A lone phenylalanine is the only aromatic residue in this site on a PC4/YdbC family ssDNA-binding protein from Parvimonas. It lies among leucines, where the target's strands meet a helical surface. The binder is an 89-residue minibinder. All structures and binding effects described here come from computation, not from measurement.

Target sequence: MEKKINKEETGEFKFIIEKNLLILSQNEDWNKELNLVSWNDRKAKFDIRNWKNDYKRLTKGITLTSEELKTILVNADNLLRIIEELEKEK

Starting binder sequence: QRIKSPAELASEIKSEIDQIVFLLIYKQVFLKARKAKTEEEALAAVEKYANLYFAQNRSNLSKTSDAEVEKLKKAMKENFKLQAKEYFQ

Predicted complex (target, then binder):
Amino acid sequence: MEKKINKEETGEFKFIIEKNLLILSQNEDWNKELNLVSWNDRKAKFDIRNWKNDYKRLTKGITLTSEELKTILVNADNLLRIIEELEKEK
Amino acid sequence: QRIKSPAELASEIKSEIDQIVFLLIYKQVFLKARKAKTEEEALAAVEKYANLYFAQNRSNLSKTSDAEVEKLKKAMKENFKLQAKEYFQ
Repeated sequence: MEKKINKEETGEFKFIIEKNLLILSQNEDWNKELNLVSWNDRKAKFDIRNWKNDYKRLTKGITLTSEELKTILVNADNLLRIIEELEKEK
Repeated sequence: QRIKSPAELASEIKSEIDQIVFLLIYKQVFLKARKAKTEEEALAAVEKYANLYFAQNRSNLSKTSDAEVEKLKKAMKENFKLQAKEYFQ
């Protein structure tokens, strides 16, 4: 599944979603997504942020290098254990 | 024959980005398969969701040939099926 869109955030910046990877959460108007995004024609980075369903608006987000995201993925089982422990505290 | 780590399954993928996409597919299939309550359900989930997620991400694996994708998918399925058989013994 691939999406490529162009949207200027201010008229000074452009973006292209080169790969649409995960929908992390969603509501009526917004999806929080993990994507591979090129900002202003630069080398794409992994990106987590909210996107309006029509992709015409976005919020602030964070970018991740491949190495940073790989570190998260390699440690996913430990992170899941921590999440389960936090849920027990409720 | 033996259960491999996700890193071992990904080891021959040439593109760093394609390695990341593969690892995302791996975790999505794992999460679906771990919901199974029987071995039969786990085996079915592995087959279904490996097919689904590799298809959904085919274009995201942009540096990986069709032949390589089929090899990776087969290896992932075999690996998860071994895990399911050990878990439900």

The binder's second helix supplies most of the starting interface. Its Ile17, Ile20, Leu23 and Leu24 cover a nonpolar patch that includes target Phe46, Leu21, Leu34, Leu36, Leu69 and Leu73. Binder Lys27 and Arg34 form salt bridges with target Asp77 and Glu84, while Asn60, on the binder's third helix, meets the target strand at Lys19 to Leu21. Each variant is made from, and compared with, the current lead, initially the starting design.

## Variant 1

Val21Ile + Asn60Ser is predicted to diminish binding. In the lead, binder Val21 grazes target Lys19 and Leu21, while Asn60 rests against both and hydrogen-bonds with Lys19 and the Asn20 backbone. The variant has no reliably modelled position on the target. Serine may be too short to replace asparagine, or isoleucine may crowd the strand, but the effects cannot be separated.

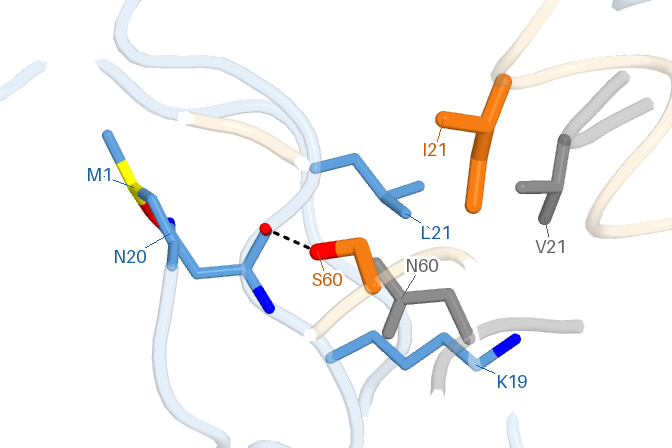
Val21Ile + Asn60Ser near target Met1, Lys19, Asn20 and Leu21, with old side chains in gray, new ones in orange and target residues in blue. Dashes in these pictures mark polar contacts in a single prediction; the text follows the consensus of the predictions, so the two can differ.

## Variant 2

With Asn60Phe alone, predicted affinity is lower, and the binder's placement is uncertain. Phenylalanine replaces a compact polar amide with a large ring whose atoms offer no conventional hydrogen bonds. It plausibly suits the exposed backbone around target Asn20 poorly.

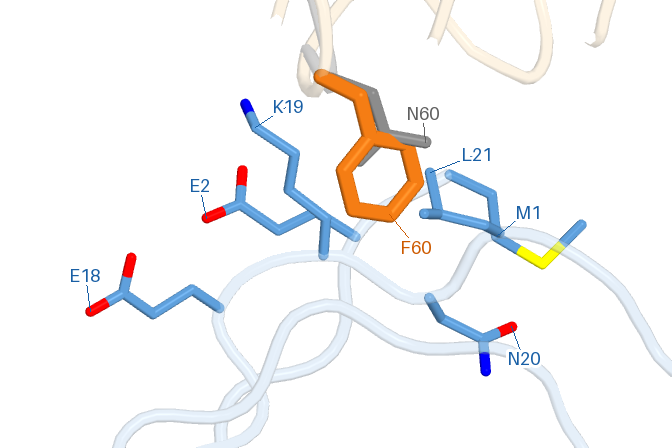
Asn60Phe, laid onto the earlier design's pose, near target Lys19, Asn20 and Leu21.

## Variant 3

The Ile20Tyr variant is predicted to bind worse. Binder Ile20 sits centrally, against target Phe46, Leu69 and Lys70, and no dependable complex emerges with tyrosine there. An aromatic neighbour for Phe46 is chemically reasonable, but the space appears to suit isoleucine's shape better than a long ring with a polar tip.

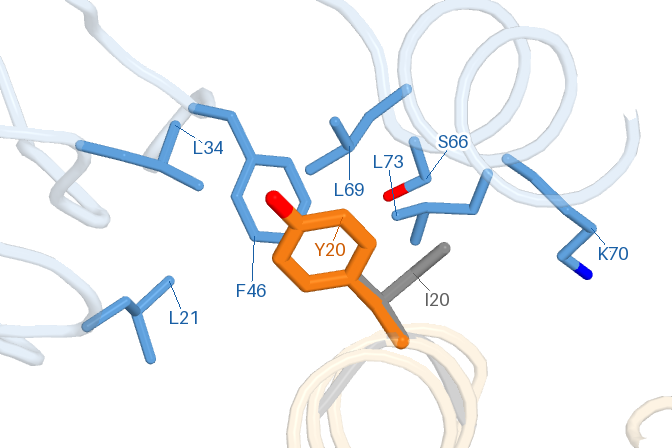
Ile20Tyr, overlaid on the earlier design's pose, with target Phe46, Leu69, Lys70 and Leu73.

## Variant 4

Leu24Met lowers predicted affinity. Binder Leu24 nestles among target Leu21, Leu34 and Leu73, whereas the methionine variant cannot be placed with confidence. Both side chains are nonpolar, so the inference concerns shape: unbranched, flexible methionine may fill this leucine cluster less snugly.

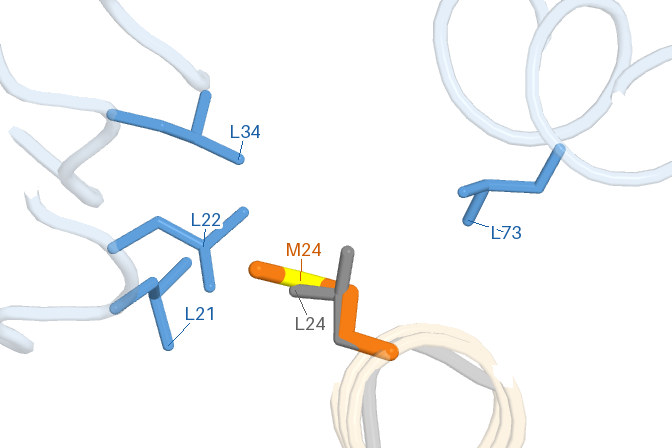
Leu24Met, superimposed on the earlier design's pose, with target Leu21, Leu22, Leu34 and Leu73.

## Variant 5

Tyr53Phe leaves predicted binding essentially unchanged. The edit removes a hydroxyl from the binder's third helix, at a position where neither ring makes lasting contact with the target. The starting design remains the lead.

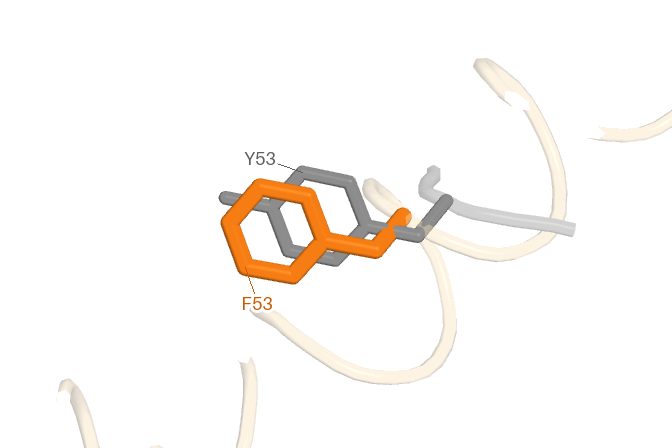
Tyr53Phe, with no target residue close enough to be drawn.

## Variant 6

For Gln28Trp + Asn57Phe, predicted affinity is lower. In the lead, binder Gln28 lies against target Leu22, and Asn57 only brushes target Met1 and Leu21. Aromatic rings could in principle cover these nonpolar residues, yet the variant's binding mode is unresolved. The added bulk may be hard to accommodate, though neither edit is tested alone.

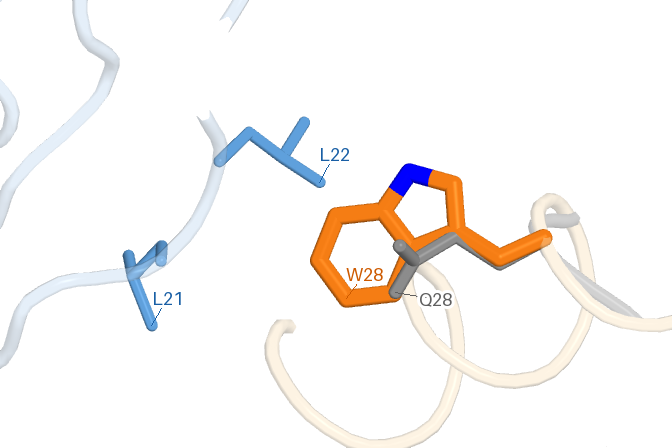
Gln28Trp, laid onto the earlier design's pose, beside target Leu21 and Leu22.

## Variant 7

Ile20Tyr + Ala55Gly is predicted to bind worse, and its docking is uncertain. Binder Ala55 has only a glancing contact with target Met1, and glycine tends to loosen helices. Since Ile20Tyr alone gives the same outcome, replacing the isoleucine beside target Phe46 may be explanation enough. The glycine evidently does not rescue it.

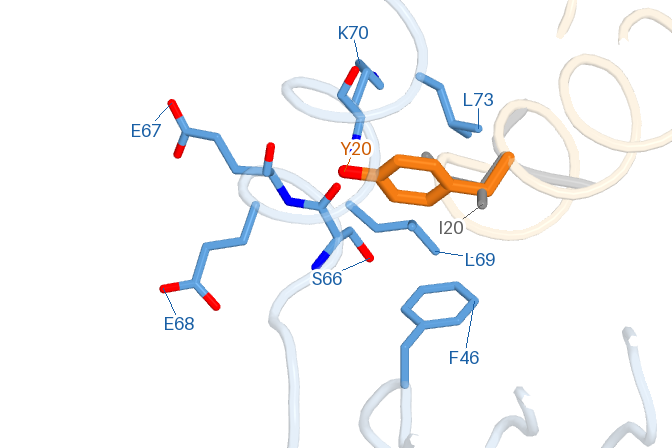
Ile20Tyr, overlaid on the earlier design's pose, near target Phe46, Ser66, Leu69 and Lys70.

## Variant 8

Together, Ala55Arg + Asn57Lys are predicted to diminish binding. Both original residues, on the binder's third helix, skim target Met1, and Asn57 also skims target Leu21. No trustworthy arrangement is obtained for the variant. Long, positively charged side chains may suit these nonpolar neighbours poorly, but such faint starting contacts say little about the cause.

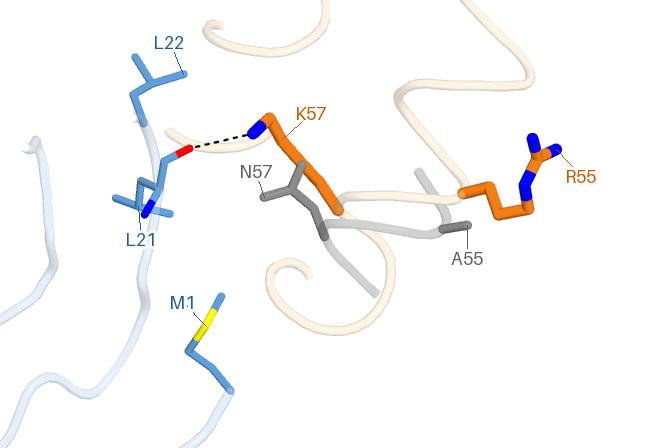
Ala55Arg + Asn57Lys near target Met1, Leu21 and Leu22.

## Variant 9

Predicted affinity falls with Ile17Ala. Binder Ile17 fits against target Lys19, Leu36 and Phe46, and with alanine the complex is no longer well defined. A methyl group probably cannot reach across this part of the nonpolar patch.

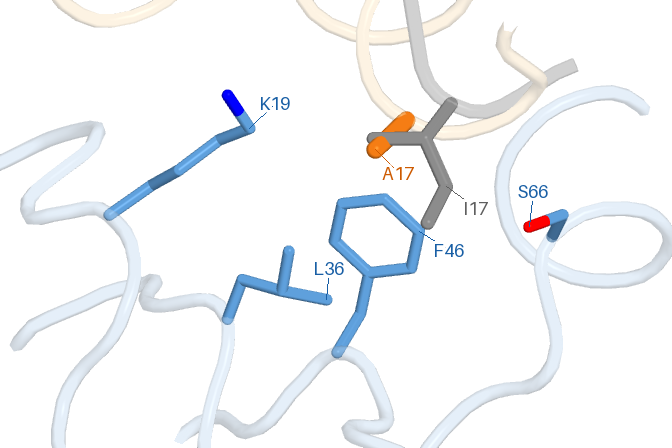
Ile17Ala with target Lys19, Leu36, Phe46 and Ser66.

## Variant 10

The Lys4Pro variant is predicted to bind about as well as the lead. Position 4 lies in a loop near the binder's N-terminus, where neither residue steadily engages the target. Proline's backbone constraint appears tolerated here, but the edit is not carried forward.

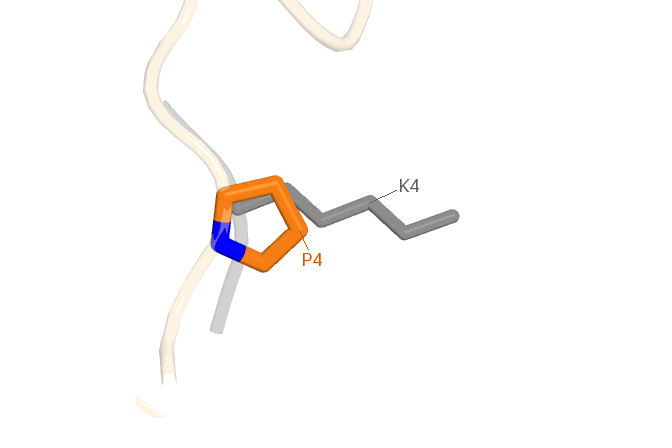
Lys4Pro, which has no target residue near enough to be shown.

## Variant 11

Ser59Tyr makes little difference to predicted affinity. At the rim of the interface, binder Ser59 lightly touches target Met1, Glu2 and Lys19, while tyrosine brushes target Glu18 and Lys19. The ring seems to find room without finding a surface to settle on, and the lead keeps serine.

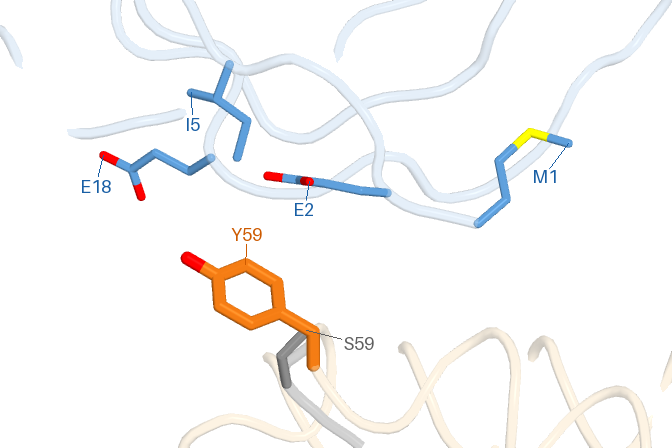
Ser59Tyr near target Met1, Glu2, Ile5 and Glu18.

## Variant 12

With Ser62Thr, predicted binding holds roughly level. Ser62, in a binder loop, hydrogen-bonds to target Lys19, whereas threonine makes only a marginal contact. Binder Gln28 also loses its contact with target Leu22. Neither interaction appears decisive, and the lead is unchanged.

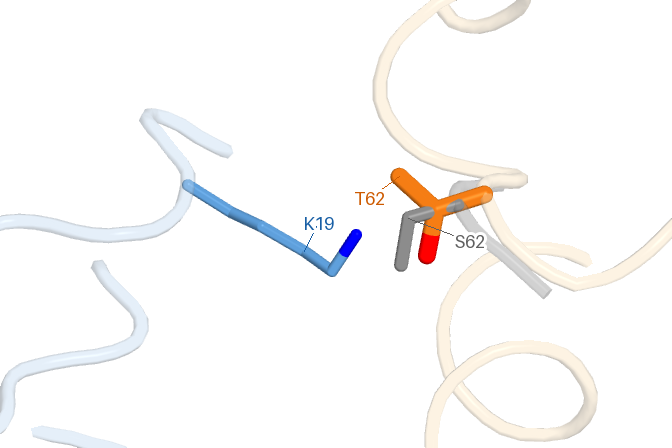
Ser62Thr beside target Lys19.

## Variant 13

Val21Ala is predicted to diminish binding. Binder Val21 only grazes target Lys19 and Leu21, yet the alanine variant has no convincing placement. These slight contacts do not explain the result. Valine may instead support neighbouring interface residues or the binder's own fold.

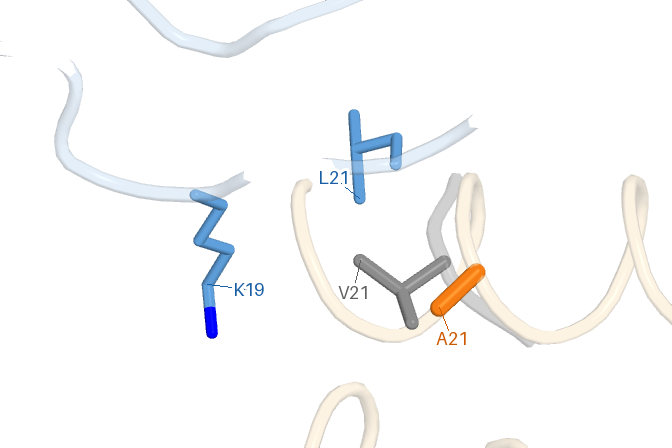
Val21Ala near target Lys19 and Leu21.

## Variant 14

Lys27Trp is predicted to boost binding greatly. Binder Lys27 lies against target Ala76 and forms a salt bridge with Asp77. Tryptophan gives up that charge pair but spreads over target Ala76, Asp77 and Leu80 and hydrogen-bonds to the Leu73 backbone. Binder Ala7 also gains a contact with target Val74.

The indole ring combines a broad nonpolar face with a hydrogen-bond donor. Covering the target helix in this way is probably worth more than a salt bridge, which must compete with water. This variant becomes the current lead.

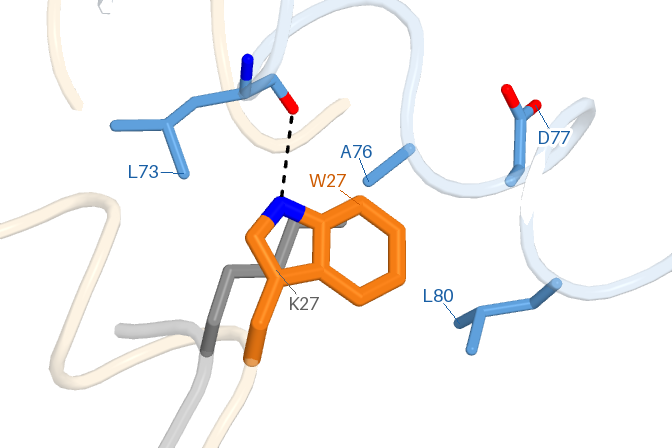
Lys27Trp with target Leu73, Ala76, Asp77 and Leu80.

## Variant 15

Predicted affinity is much lower with Ile20Leu. In the current lead, binder Ile20 contacts target Phe46, Ser66 and Leu69. Leucine keeps these neighbours and adds Lys70, but elsewhere binder Glu16 loses its salt bridge to target Lys70, Ile17 parts from target Leu36, and Ala7 from target Val74.

Leucine matches isoleucine in size but branches farther from the backbone, which may shift how the helix sits. Together with the tyrosine variants, this suggests that position 20 needs a particular shape.

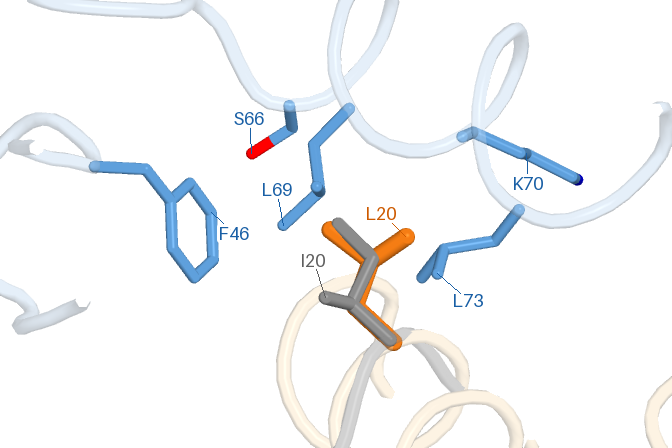
Ile20Leu among target Phe46, Ser66, Leu69, Lys70 and Leu73.

## Variant 16

The Lys14Glu + Arg34Asn variant is predicted to bind better. Binder position 14, in a loop, has no persistent target contact before or after. Binder Arg34 forms a salt bridge with target Glu84 that asparagine does not replace, and the contact between binder Ala7 and target Val74 disappears.

The contacts do not account for the gain. Both edits make the binder's net charge more negative, which might help near the target's lysines, but neither can be credited individually. Both are carried forward into the new lead.

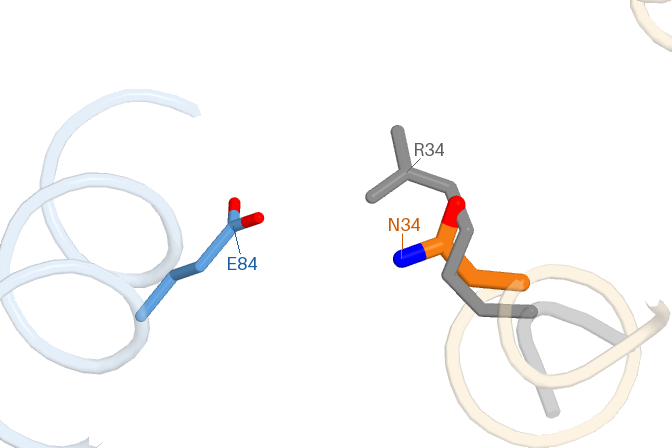
Arg34Asn beside target Glu84.

## Variant 17

Trp27Tyr + Asn60His is predicted to diminish binding sharply. Binder Tyr27 still lies against target Ala76 and Leu80, but it hydrogen-bonds to Asp77 and lacks tryptophan's bond to the Leu73 backbone. His60 preserves asparagine's contacts with target Lys19, Asn20 and Leu21, although binder Ser62 loses its hydrogen bond to Lys19. The smaller ring at position 27 is a plausible cause, but histidine may contribute too.

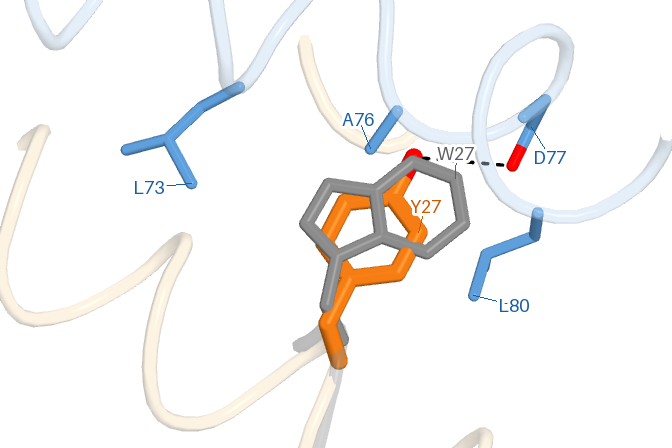
Trp27Tyr with target Leu73, Ala76, Asp77 and Leu80.

## Variant 18

With Ile17Arg, the binder is predicted to bind far worse. Arginine retains isoleucine's contact with target Leu36 but loses those with Lys19 and Phe46. It hydrogen-bonds to the target's Ala44 backbone and brings its positive charge close to target Lys43, while binder Ala7 regains its contact with target Val74. As with alanine, poorer coverage of Phe46 is a likely cause, here probably compounded by charge repulsion.

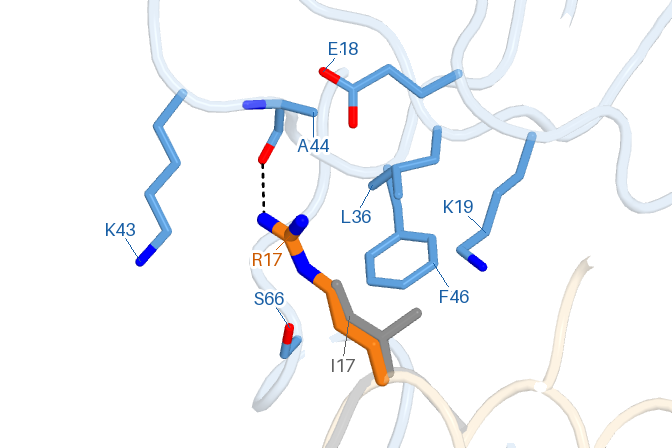
Ile17Arg near target Lys19, Leu36, Lys43, Ala44 and Phe46.

## Resulting design

The best design overall is variant 16, which carries Lys14Glu + Lys27Trp + Arg34Asn. Its interface is modelled with confidence, and its predicted affinity is much higher than that of the starting design.

Final binder sequence: QRIKSPAELASEIESEIDQIVFLLIYWQVFLKANKAKTEEEALAAVEKYANLYFAQNRSNLSKTSDAEVEKLKKAMKENFKLQAKEYFQ

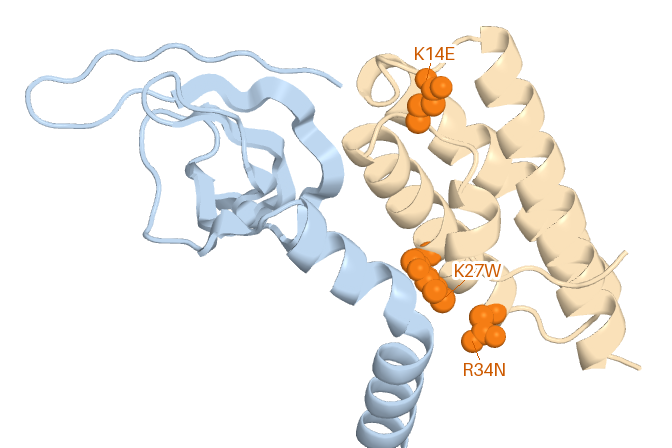
The whole final complex, with the target in pale blue, the binder in pale orange and side chains that differ from the start as orange spheres.

## What the predictions favor

The predictions favor a binder helix that lays branched, nonpolar side chains across the target's hydrophobic patch: Ile17 and Ile20 at target Phe46, and Leu24 among target Leu21, Leu34 and Leu73. Valine is preferred at binder position 21, although it makes little direct contact. The clearest predicted gain comes from tryptophan at position 27, which covers target Ala76, Asp77 and Leu80 and bonds to the Leu73 backbone. In the final model, binder Leu23 adds cover for target Leu73, and Phe30 and Leu31 for target Leu80.

Polar residues border this core. Asparagine is favored at binder position 60, against the strand at target Lys19 to Leu21. Binder Glu16 and Gln19 engage target Lys70, though neither is tested by an edit. The starting salt bridges to target Asp77 and Glu84 appear dispensable, and the edits tried at binder positions 4, 53, 59 and 62 are roughly neutral.

The predictions argue against a small or positively charged side chain at binder position 17, tyrosine at 20, alanine at 21 and phenylalanine at 60. They also disfavor the seemingly conservative swaps to leucine at 20 and methionine at 24, which suggests that this patch selects for side-chain shape as well as hydrophobicity.